Engineer: A tryptophan sits in a proline-rich loop of this Bet v I/Major latex protein domain-containing protein from Amborella trichopoda. How does our 90-residue minibinder meet it?

Target: MEGLVWDELQVKISADALWDVYGTGKLGNLIPKLIPNIINAIHFLEGDGAEGTVIHICFAPGTPGPSSYKERFVKIDNEARVKEALAIEGLKEFGFKKYLVRLEIQEKPGGISVIKSSIQYEIDEEHAWTPPPITIMPFKLIAEKVANYLSESH

Starting binder: MKEERKELYKEFSEAFAKAVKEIAKDNPELKELLKEKEVQEILTDAFKKAFEGYMKSPEKISKERFKKILYNLAHPTLFAILVENIYKNQ

The two are predicted to dock like this:
Amino acid sequence: MEGLVWDELQVKISADALWDVYGTGKLGNLIPKLIPNIINAIHFLEGDGAEGTVIHICFAPGTPGPSSYKERFVKIDNEARVKEALAIEGLKEFGFKKYLVRLEIQEKPGGISVIKSSIQYEIDEEHAWTPPPITIMPFKLIAEKVANYLSESH
Amino acid sequence: MKEERKELYKEFSEAFAKAVKEIAKDNPELKELLKEKEVQEILTDAFKKAFEGYMKSPEKISKERFKKILYNLAHPTLFAILVENIYKNQ
Repeated sequence: MEGLVWDELQVKISADALWDVYGTGKLGNLIPKLIPNIINAIHFLEGDGAEGTVIHICFAPGTPGPSSYKERFVKIDNEARVKEALAIEGLKEFGFKKYLVRLEIQEKPGGISVIKSSIQYEIDEEHAWTPPPITIMPFKLIAEKVANYLSESH
Repeated sequence: MKEERKELYKEFSEAFAKAVKEIAKDNPELKELLKEKEVQEILTDAFKKAFEGYMKSPEKISKERFKKILYNLAHPTLFAILVENIYKNQ
């Protein structure tokens, strides 16, 4: 069974400023500072944020789900401002055959940008008849916190 | 057959409730959320959907394996509840 959840957030931050964070290792370094009550730490196991990077995401203690999982950055397209991160460890036990995060920064007129976040997933046959509720809210929260962080840095 | 269905529902709903309690035991925010009617309804609906799926082909999966599936369902359900509450209260 396949599924998709998504969100869009419009912000008054330039696409270049947003992509400097989203398209590099800066996002991984910021997330534990911005939402420590959900994500306690992110460790770069391979690479520094470029395509091919592997990160280890550690959830805050007492958070339901796995204590941690790993993603690989399988696509970073600087011209399109698109990043894709594929879960490679830690989610299979919950029925996920595929868990693909896609982040996109879209430029709009008037100094406005849109932060697009999505999770494309596939559930194994055993779990497919009652797919777990997948929420985009961590990425919506991250987008709001990053935009606020960048506003204050100016 | 109705009696067997009722007994299976009770057995699996108790297993799901136990999983929810175990997963939430070290999270004070989740413990408070579990007192809310809307949250209880979300969890009950998740369980009922899983149970209806099981009852369509109960011969395809053992009771023990289905209890593990219920445990694995409780995790992302509680995660979604927690994160959506964090977002609403920021």

Analyst: The binder's Tyr54 and Phe66 rest against that residue, Trp129. Binder helix 4 supplies most other contacts, running along the target's loops to the helix bearing Met137 and Glu144. All structures and binding outcomes here are predictions, with no affinity measurements behind them.

Engineer: Take the changes K21L and A80E. Binder Lys21 has no steady contact, and Ala80 touches the target's Thr135. What happens?

Analyst: The design ranks about the same, so the start remains the running best. Leu21 makes no lasting contact, and Glu80 still meets Thr135, perhaps with its charge toward water.

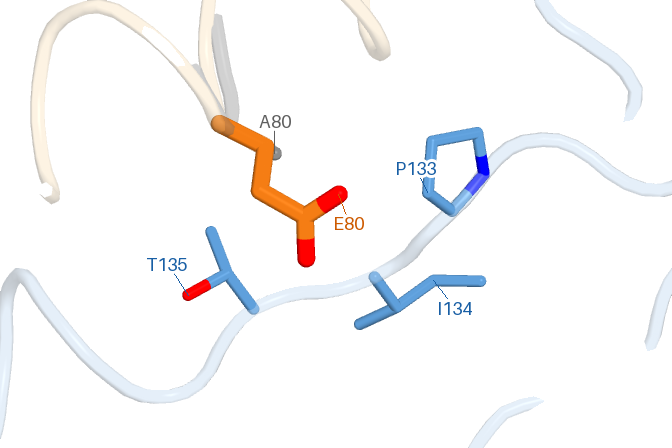
A80E near target Pro133, Ile134 and Thr135, with the old side chain gray, the new one orange and target residues blue. The close-ups each come from a single predicted structure, whose polar contacts are dashed; only those that persist from model to model count as bonds in the text.

Engineer: What about D26E with L30I? Binder Asp26 grazes the target's Gly62, and Leu30 lies against its Pro64.

Analyst: Predicted affinity holds level, and neither change is kept. Both preserve their chemistry and contacts, so Pro64 seems to accept either greasy side chain.

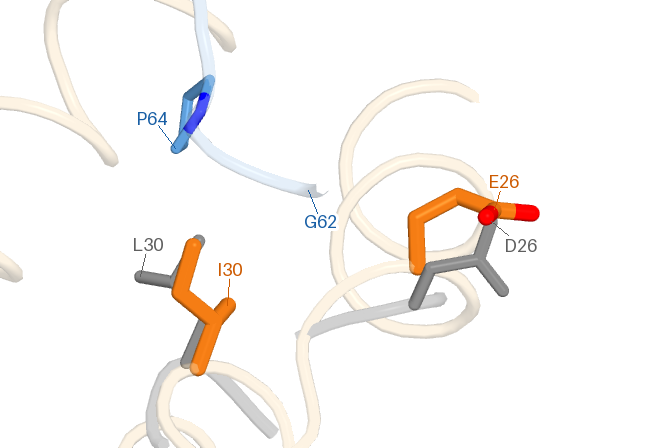
L30I and D26E beside target Gly62 and Pro64.

Engineer: And L30Y with Y87D? Binder Leu30 touches target Pro64, while Tyr87 lies across Met137, Lys140, Leu141 and Glu144, hydrogen-bonding to that glutamate.

Analyst: The pair is predicted to weaken binding greatly and is dropped. The complex has no reliable arrangement. Aspartate could repel Glu144, or tyrosine could crowd Pro64; their effects can't be separated.

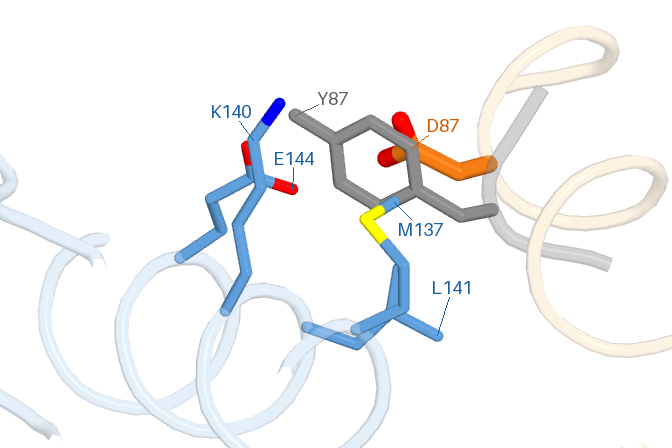
Y87D with target Met137, Lys140, Leu141 and Glu144.

Engineer: How do N72L and F79I fare? Binder Asn72 touches target Phe94 and hydrogen-bonds to Glu93's backbone. Phe79 nestles among the target's Phe59, Thr63, Pro64, Thr135 and Pro138.

Analyst: This design ranks far worse, leaving the start in place. Its docking is too uncertain to read contacts. Leucine cannot make that hydrogen bond, and branched isoleucine probably fills the hollow less well than a ring.

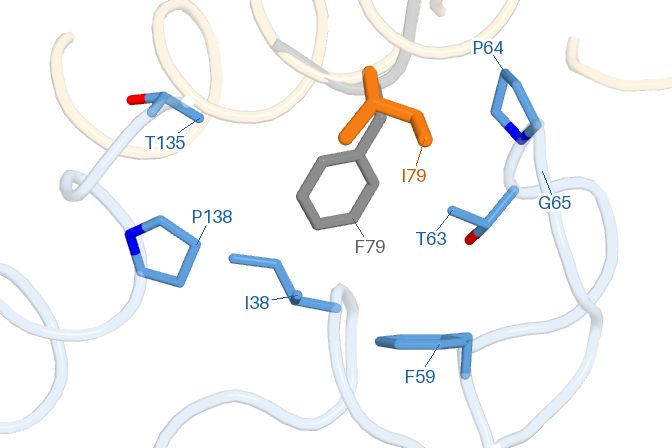
F79I amid target Ile38, Phe59, Thr63, Pro64, Thr135 and Pro138.

Engineer: Consider D26K and S57H. Binder Asp26 skims target Gly62, and Ser57, in a loop, has no steady partner.

Analyst: Predicted affinity increases, making this the running best. Lys26 still only skims Gly62, His57 finds no partner, and binder Glu84 loses touch with target Met137. The contacts don't explain the gain.

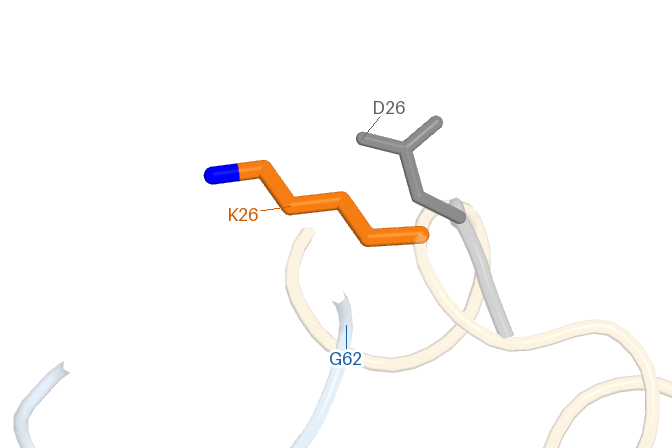
D26K beside target Gly62.

Engineer: On that background, what do L78F and I86V do? Binder Leu78 meets target Pro64, and Ile86 meets Asn37 and Ile38.

Analyst: Predicted affinity decreases sharply, so both are discarded. Phe78 still touches Pro64, while Val86 keeps Ile38 but loses Asn37. The ring may be too bulky, the valine too short, or both.

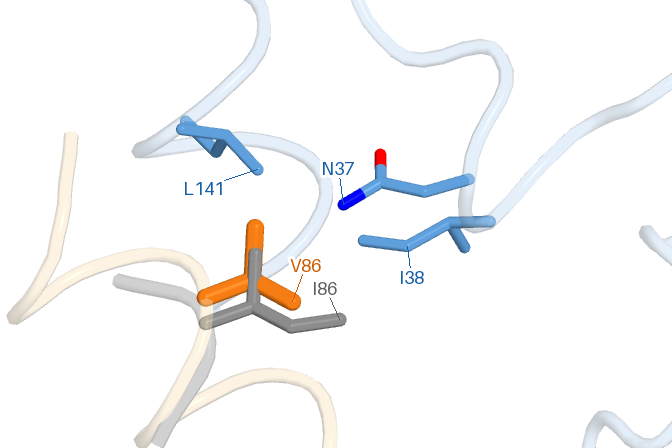
I86V near target Asn37, Ile38 and Leu141.

Engineer: Suppose we take F79Y and Y87H. Binder Phe79 now touches target Ile38, Phe59, Thr63, Thr135 and Pro138. Tyr87 still spans Met137 to Glu144.

Analyst: The ranking hardly moves, and the running best stands. Tyr79 keeps those contacts except Ile38. His87 retains Met137, Lys140, Leu141 and the hydrogen bond to Glu144. Flat rings appear to suit both spots, although binder His57 and Lys60 also pick up target Trp129.

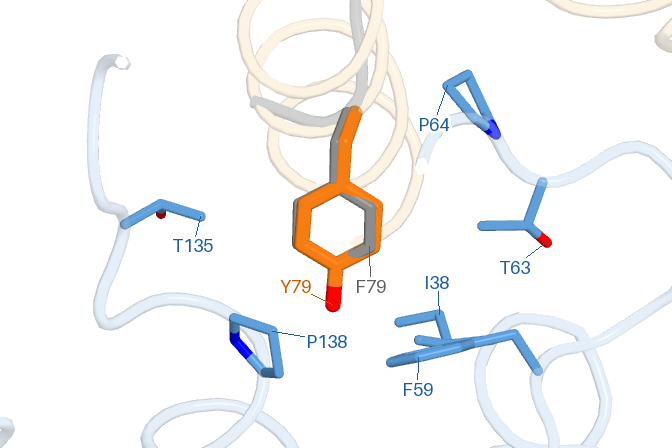
F79Y surrounded by target Ile38, Phe59, Thr63, Pro64, Thr135 and Pro138.

Engineer: What of L78N and A80S, where binder Leu78 touches target Pro64 and Ala80 touches Thr135?

Analyst: They are predicted to weaken binding severely and are left behind. No dependable complex emerges. Position 80 accepted glutamate earlier, so I suspect polar asparagine, a poor match for proline's hydrocarbon ring, but nothing isolates it.

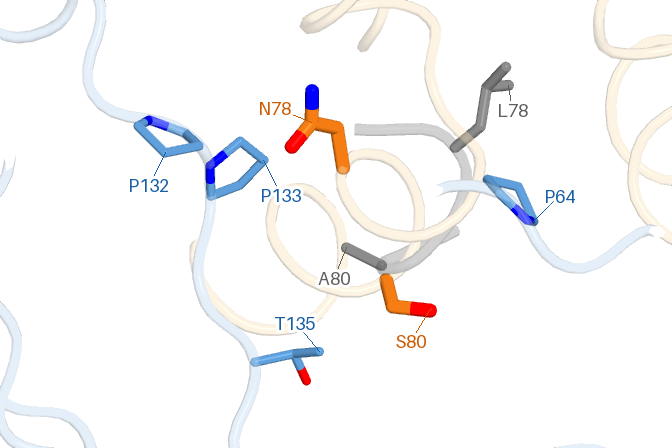
A80S and L78N laid onto the earlier design's pose, with target Pro64, Pro132, Pro133 and Thr135.

Engineer: How about E29I and F66A? In the running best, neither binder Glu29 nor Phe66 holds a steady target contact.

Analyst: The design ranks better and becomes the running best. Ile29 stays off the interface, while Ala66 and binder Ile69 now meet target Trp129. Binder Ala50 loses Thr130, Ile61 loses Trp129, and Asn72 loses its hydrogen bond to Glu93. Alanine may give the tryptophan room against helix 4, though Ile29 could contribute too.

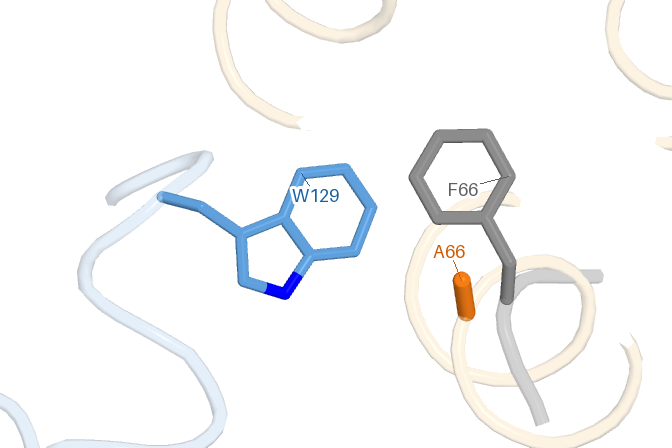
F66A beside target Trp129.

Engineer: And A17G with E22K? Binder Ala17 and Glu22 lie in helix 1, without lasting target contacts.

Analyst: Predicted affinity is essentially unchanged, so neither carries forward. The new residues don't engage the target either, which probably explains the indifference.

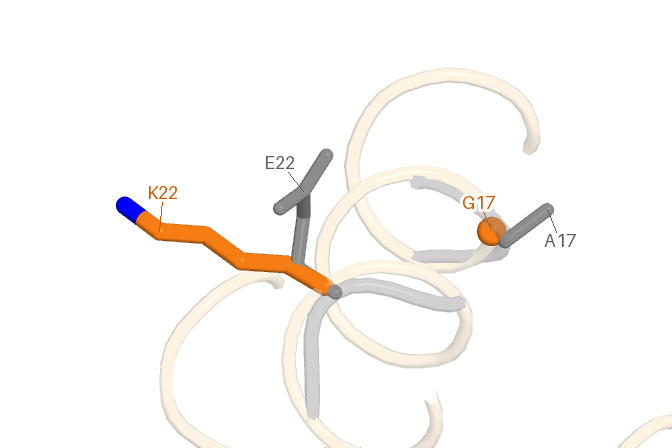
A17G and E22K, with no target residue close enough to draw.

Engineer: Take V83N and Y87Q. Binder Val83 sits against target Ile38, Met137 and Pro138, near Tyr87's contacts with Met137, Lys140, Leu141 and Glu144.

Analyst: This one ranks worse and is set aside. Asn83 keeps only Pro138. Gln87 loses Leu141 but still hydrogen-bonds to Glu144, and binder Ile86 loses Asn37. That bond apparently cannot make up for leaving a greasy patch poorly covered.

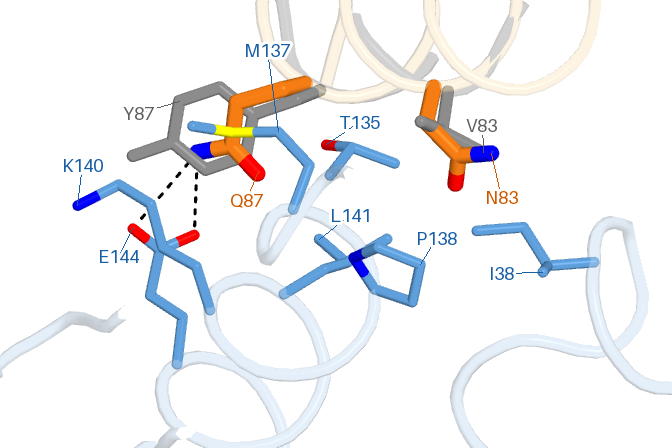
Y87Q and V83N with target Ile38, Met137, Pro138, Lys140, Leu141 and Glu144.

Engineer: What happens with I86G and Y87N? Binder Ile86 covers target Asn37 and Ile38, and Tyr87 reaches from Met137 to Glu144.

Analyst: Predicted affinity decreases, and the running best stays. Gly86 has no steady contact, Asn87 retains only Met137, and neither it nor binder Gln90 hydrogen-bonds to Glu144. The shorter residues probably lack reach, and glycine may loosen the helix end.

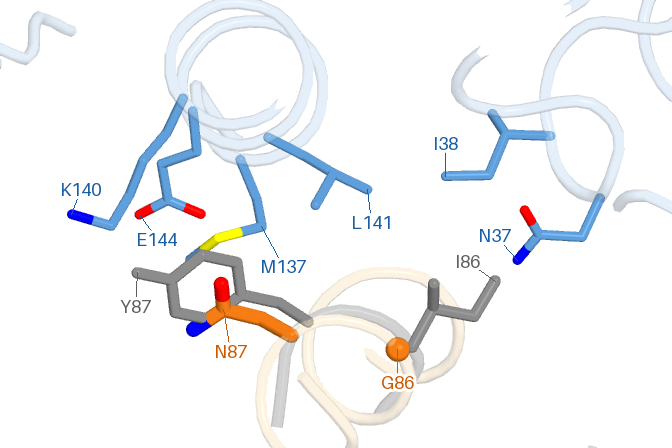
I86G and Y87N near target Asn37, Ile38, Met137, Lys140, Leu141 and Glu144.

Engineer: Consider N27D with F79L. Binder Asn27 hydrogen-bonds to target Gly62's backbone, and Phe79 fills the hollow by Phe59 and Pro138.

Analyst: Together they are predicted to weaken binding, so neither stays. Asp27 loses the bond, plausibly because aspartate cannot donate one. Leu79 merely brushes Thr63 and Pro64, and binder Ala80 loses Thr135. Either change could be responsible.

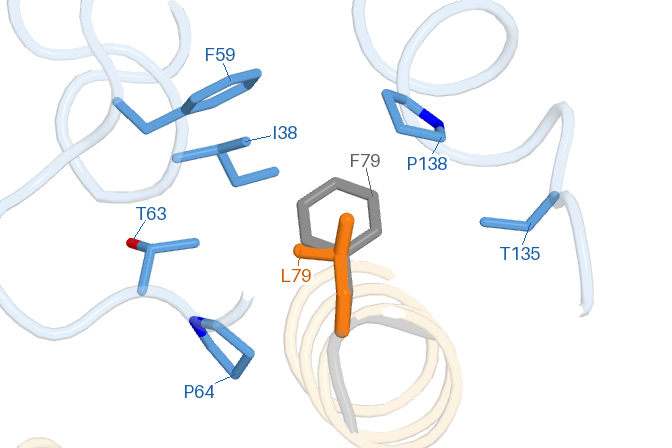
F79L among target Ile38, Phe59, Thr63, Pro64, Thr135 and Pro138.

Engineer: And F79A with V83L? Binder Phe79 occupies that hollow, sharing target Ile38 and Pro138 with Val83, which also touches Met137.

Analyst: The design ranks worse and isn't kept. Leu83 preserves valine's contacts, but Ala79 touches only Pro64, and binder Ile86 loses Asn37. The vacated hollow is the likelier cause, with a larger neighbor failing to compensate.

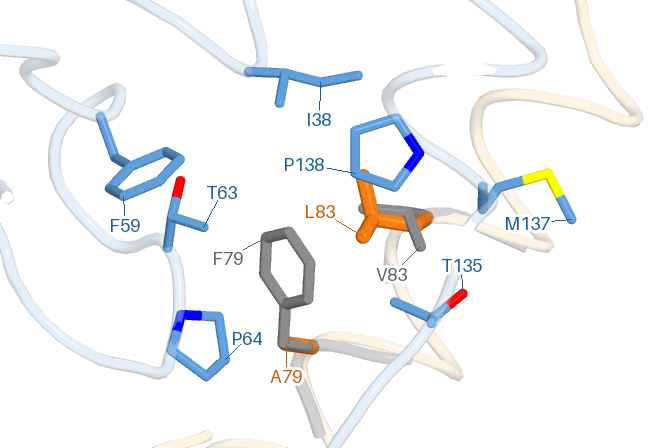
F79A and V83L with target Ile38, Phe59, Thr63, Pro64, Thr135, Met137 and Pro138.

Engineer: What about N72S with F79L? Binder Asn72 now rests only on target Phe94, and Phe79 sits in its hollow.

Analyst: Predicted affinity decreases, so this pair goes too. Ser72 only grazes Glu93 and Phe94, and Leu79 again just brushes Thr63 and Pro64. Added binder contacts at target Trp129 and Thr130 don't rescue it. Leucine's repeated retreat suggests that being hydrophobic isn't enough here.

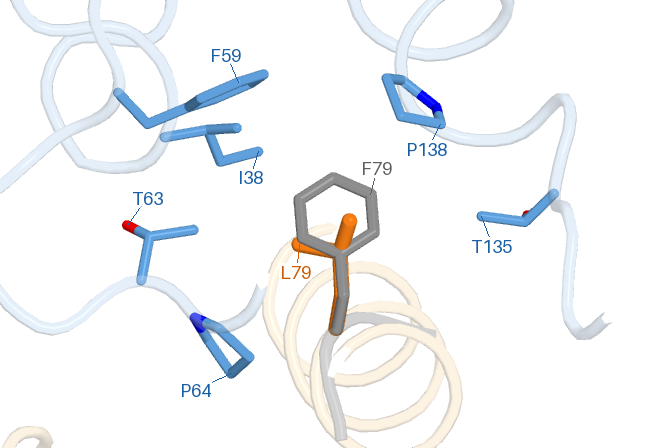
F79L near target Ile38, Phe59, Thr63, Pro64, Thr135 and Pro138.

Engineer: How do N72L and P76I compare? Binder Asn72 touches target Phe94, and Pro76 touches Phe94, Pro132 and Pro133.

Analyst: They rank about level with the running best, which stays. Both new residues keep those contacts, consistent with nonpolar partners. Tolerance of Leu72 points toward F79I in the earlier N72L design, although the background differs and Asn72's hydrogen bond is already gone.

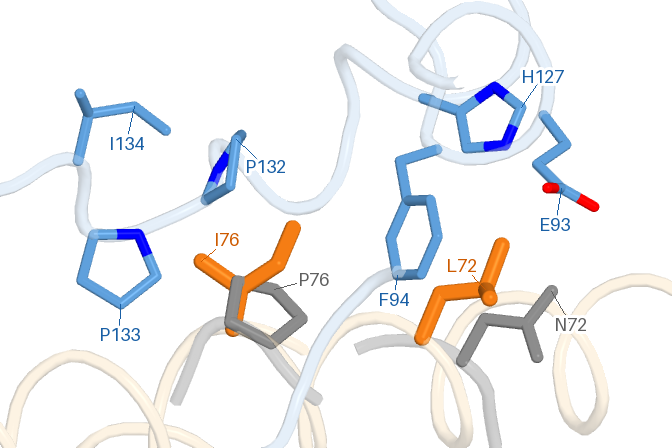
P76I and N72L with target Glu93, Phe94, His127, Pro132, Pro133 and Ile134.

Engineer: Which design is best overall?

Analyst: The one carrying D26K, E29I, S57H and F66A. It ranks better than the start, with a confidently predicted interface.

Final binder: MKEERKELYKEFSEAFAKAVKEIAKKNPILKELLKEKEVQEILTDAFKKAFEGYMKHPEKISKERAKKILYNLAHPTLFAILVENIYKNQ

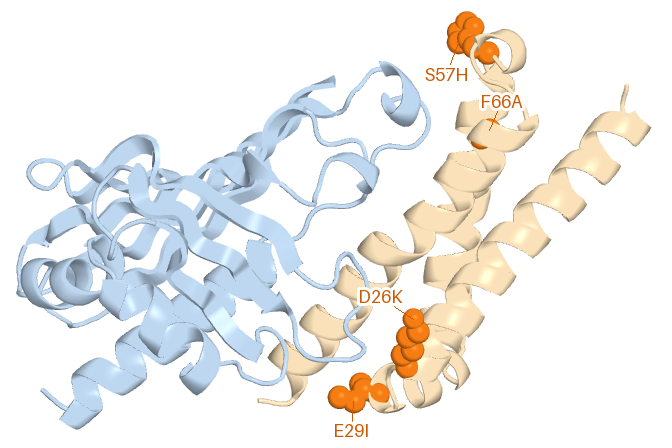
The whole final complex, with the target pale blue, the binder pale orange and side chains differing from the start as orange spheres.

Engineer: So what does this target want?

Analyst: The changes came in pairs, so single positions are inferences, but the predictions favor keeping helix 4's broad contact. Binder position 79 prefers phenylalanine or tyrosine in the hollow by target Phe59 and Pro138. Position 87 prefers tyrosine or histidine, covering Met137 and Leu141 while hydrogen-bonding to Glu144.

Around them, the predictions favor leucine at 78 and leucine or isoleucine at 30 against target Pro64, plus valine at 83 and isoleucine at 86 against Ile38. Asparagine at 27 supplies a bond to Gly62's backbone, and alanine at 66 appears to suit Trp129. Positions 72, 76 and 80 allow some variation.

They disfavor aliphatic residues at 79, acids or amides at 87, polar residues at 78 or 83, shorter ones at 86, and possibly bulky rings at 30 or 78.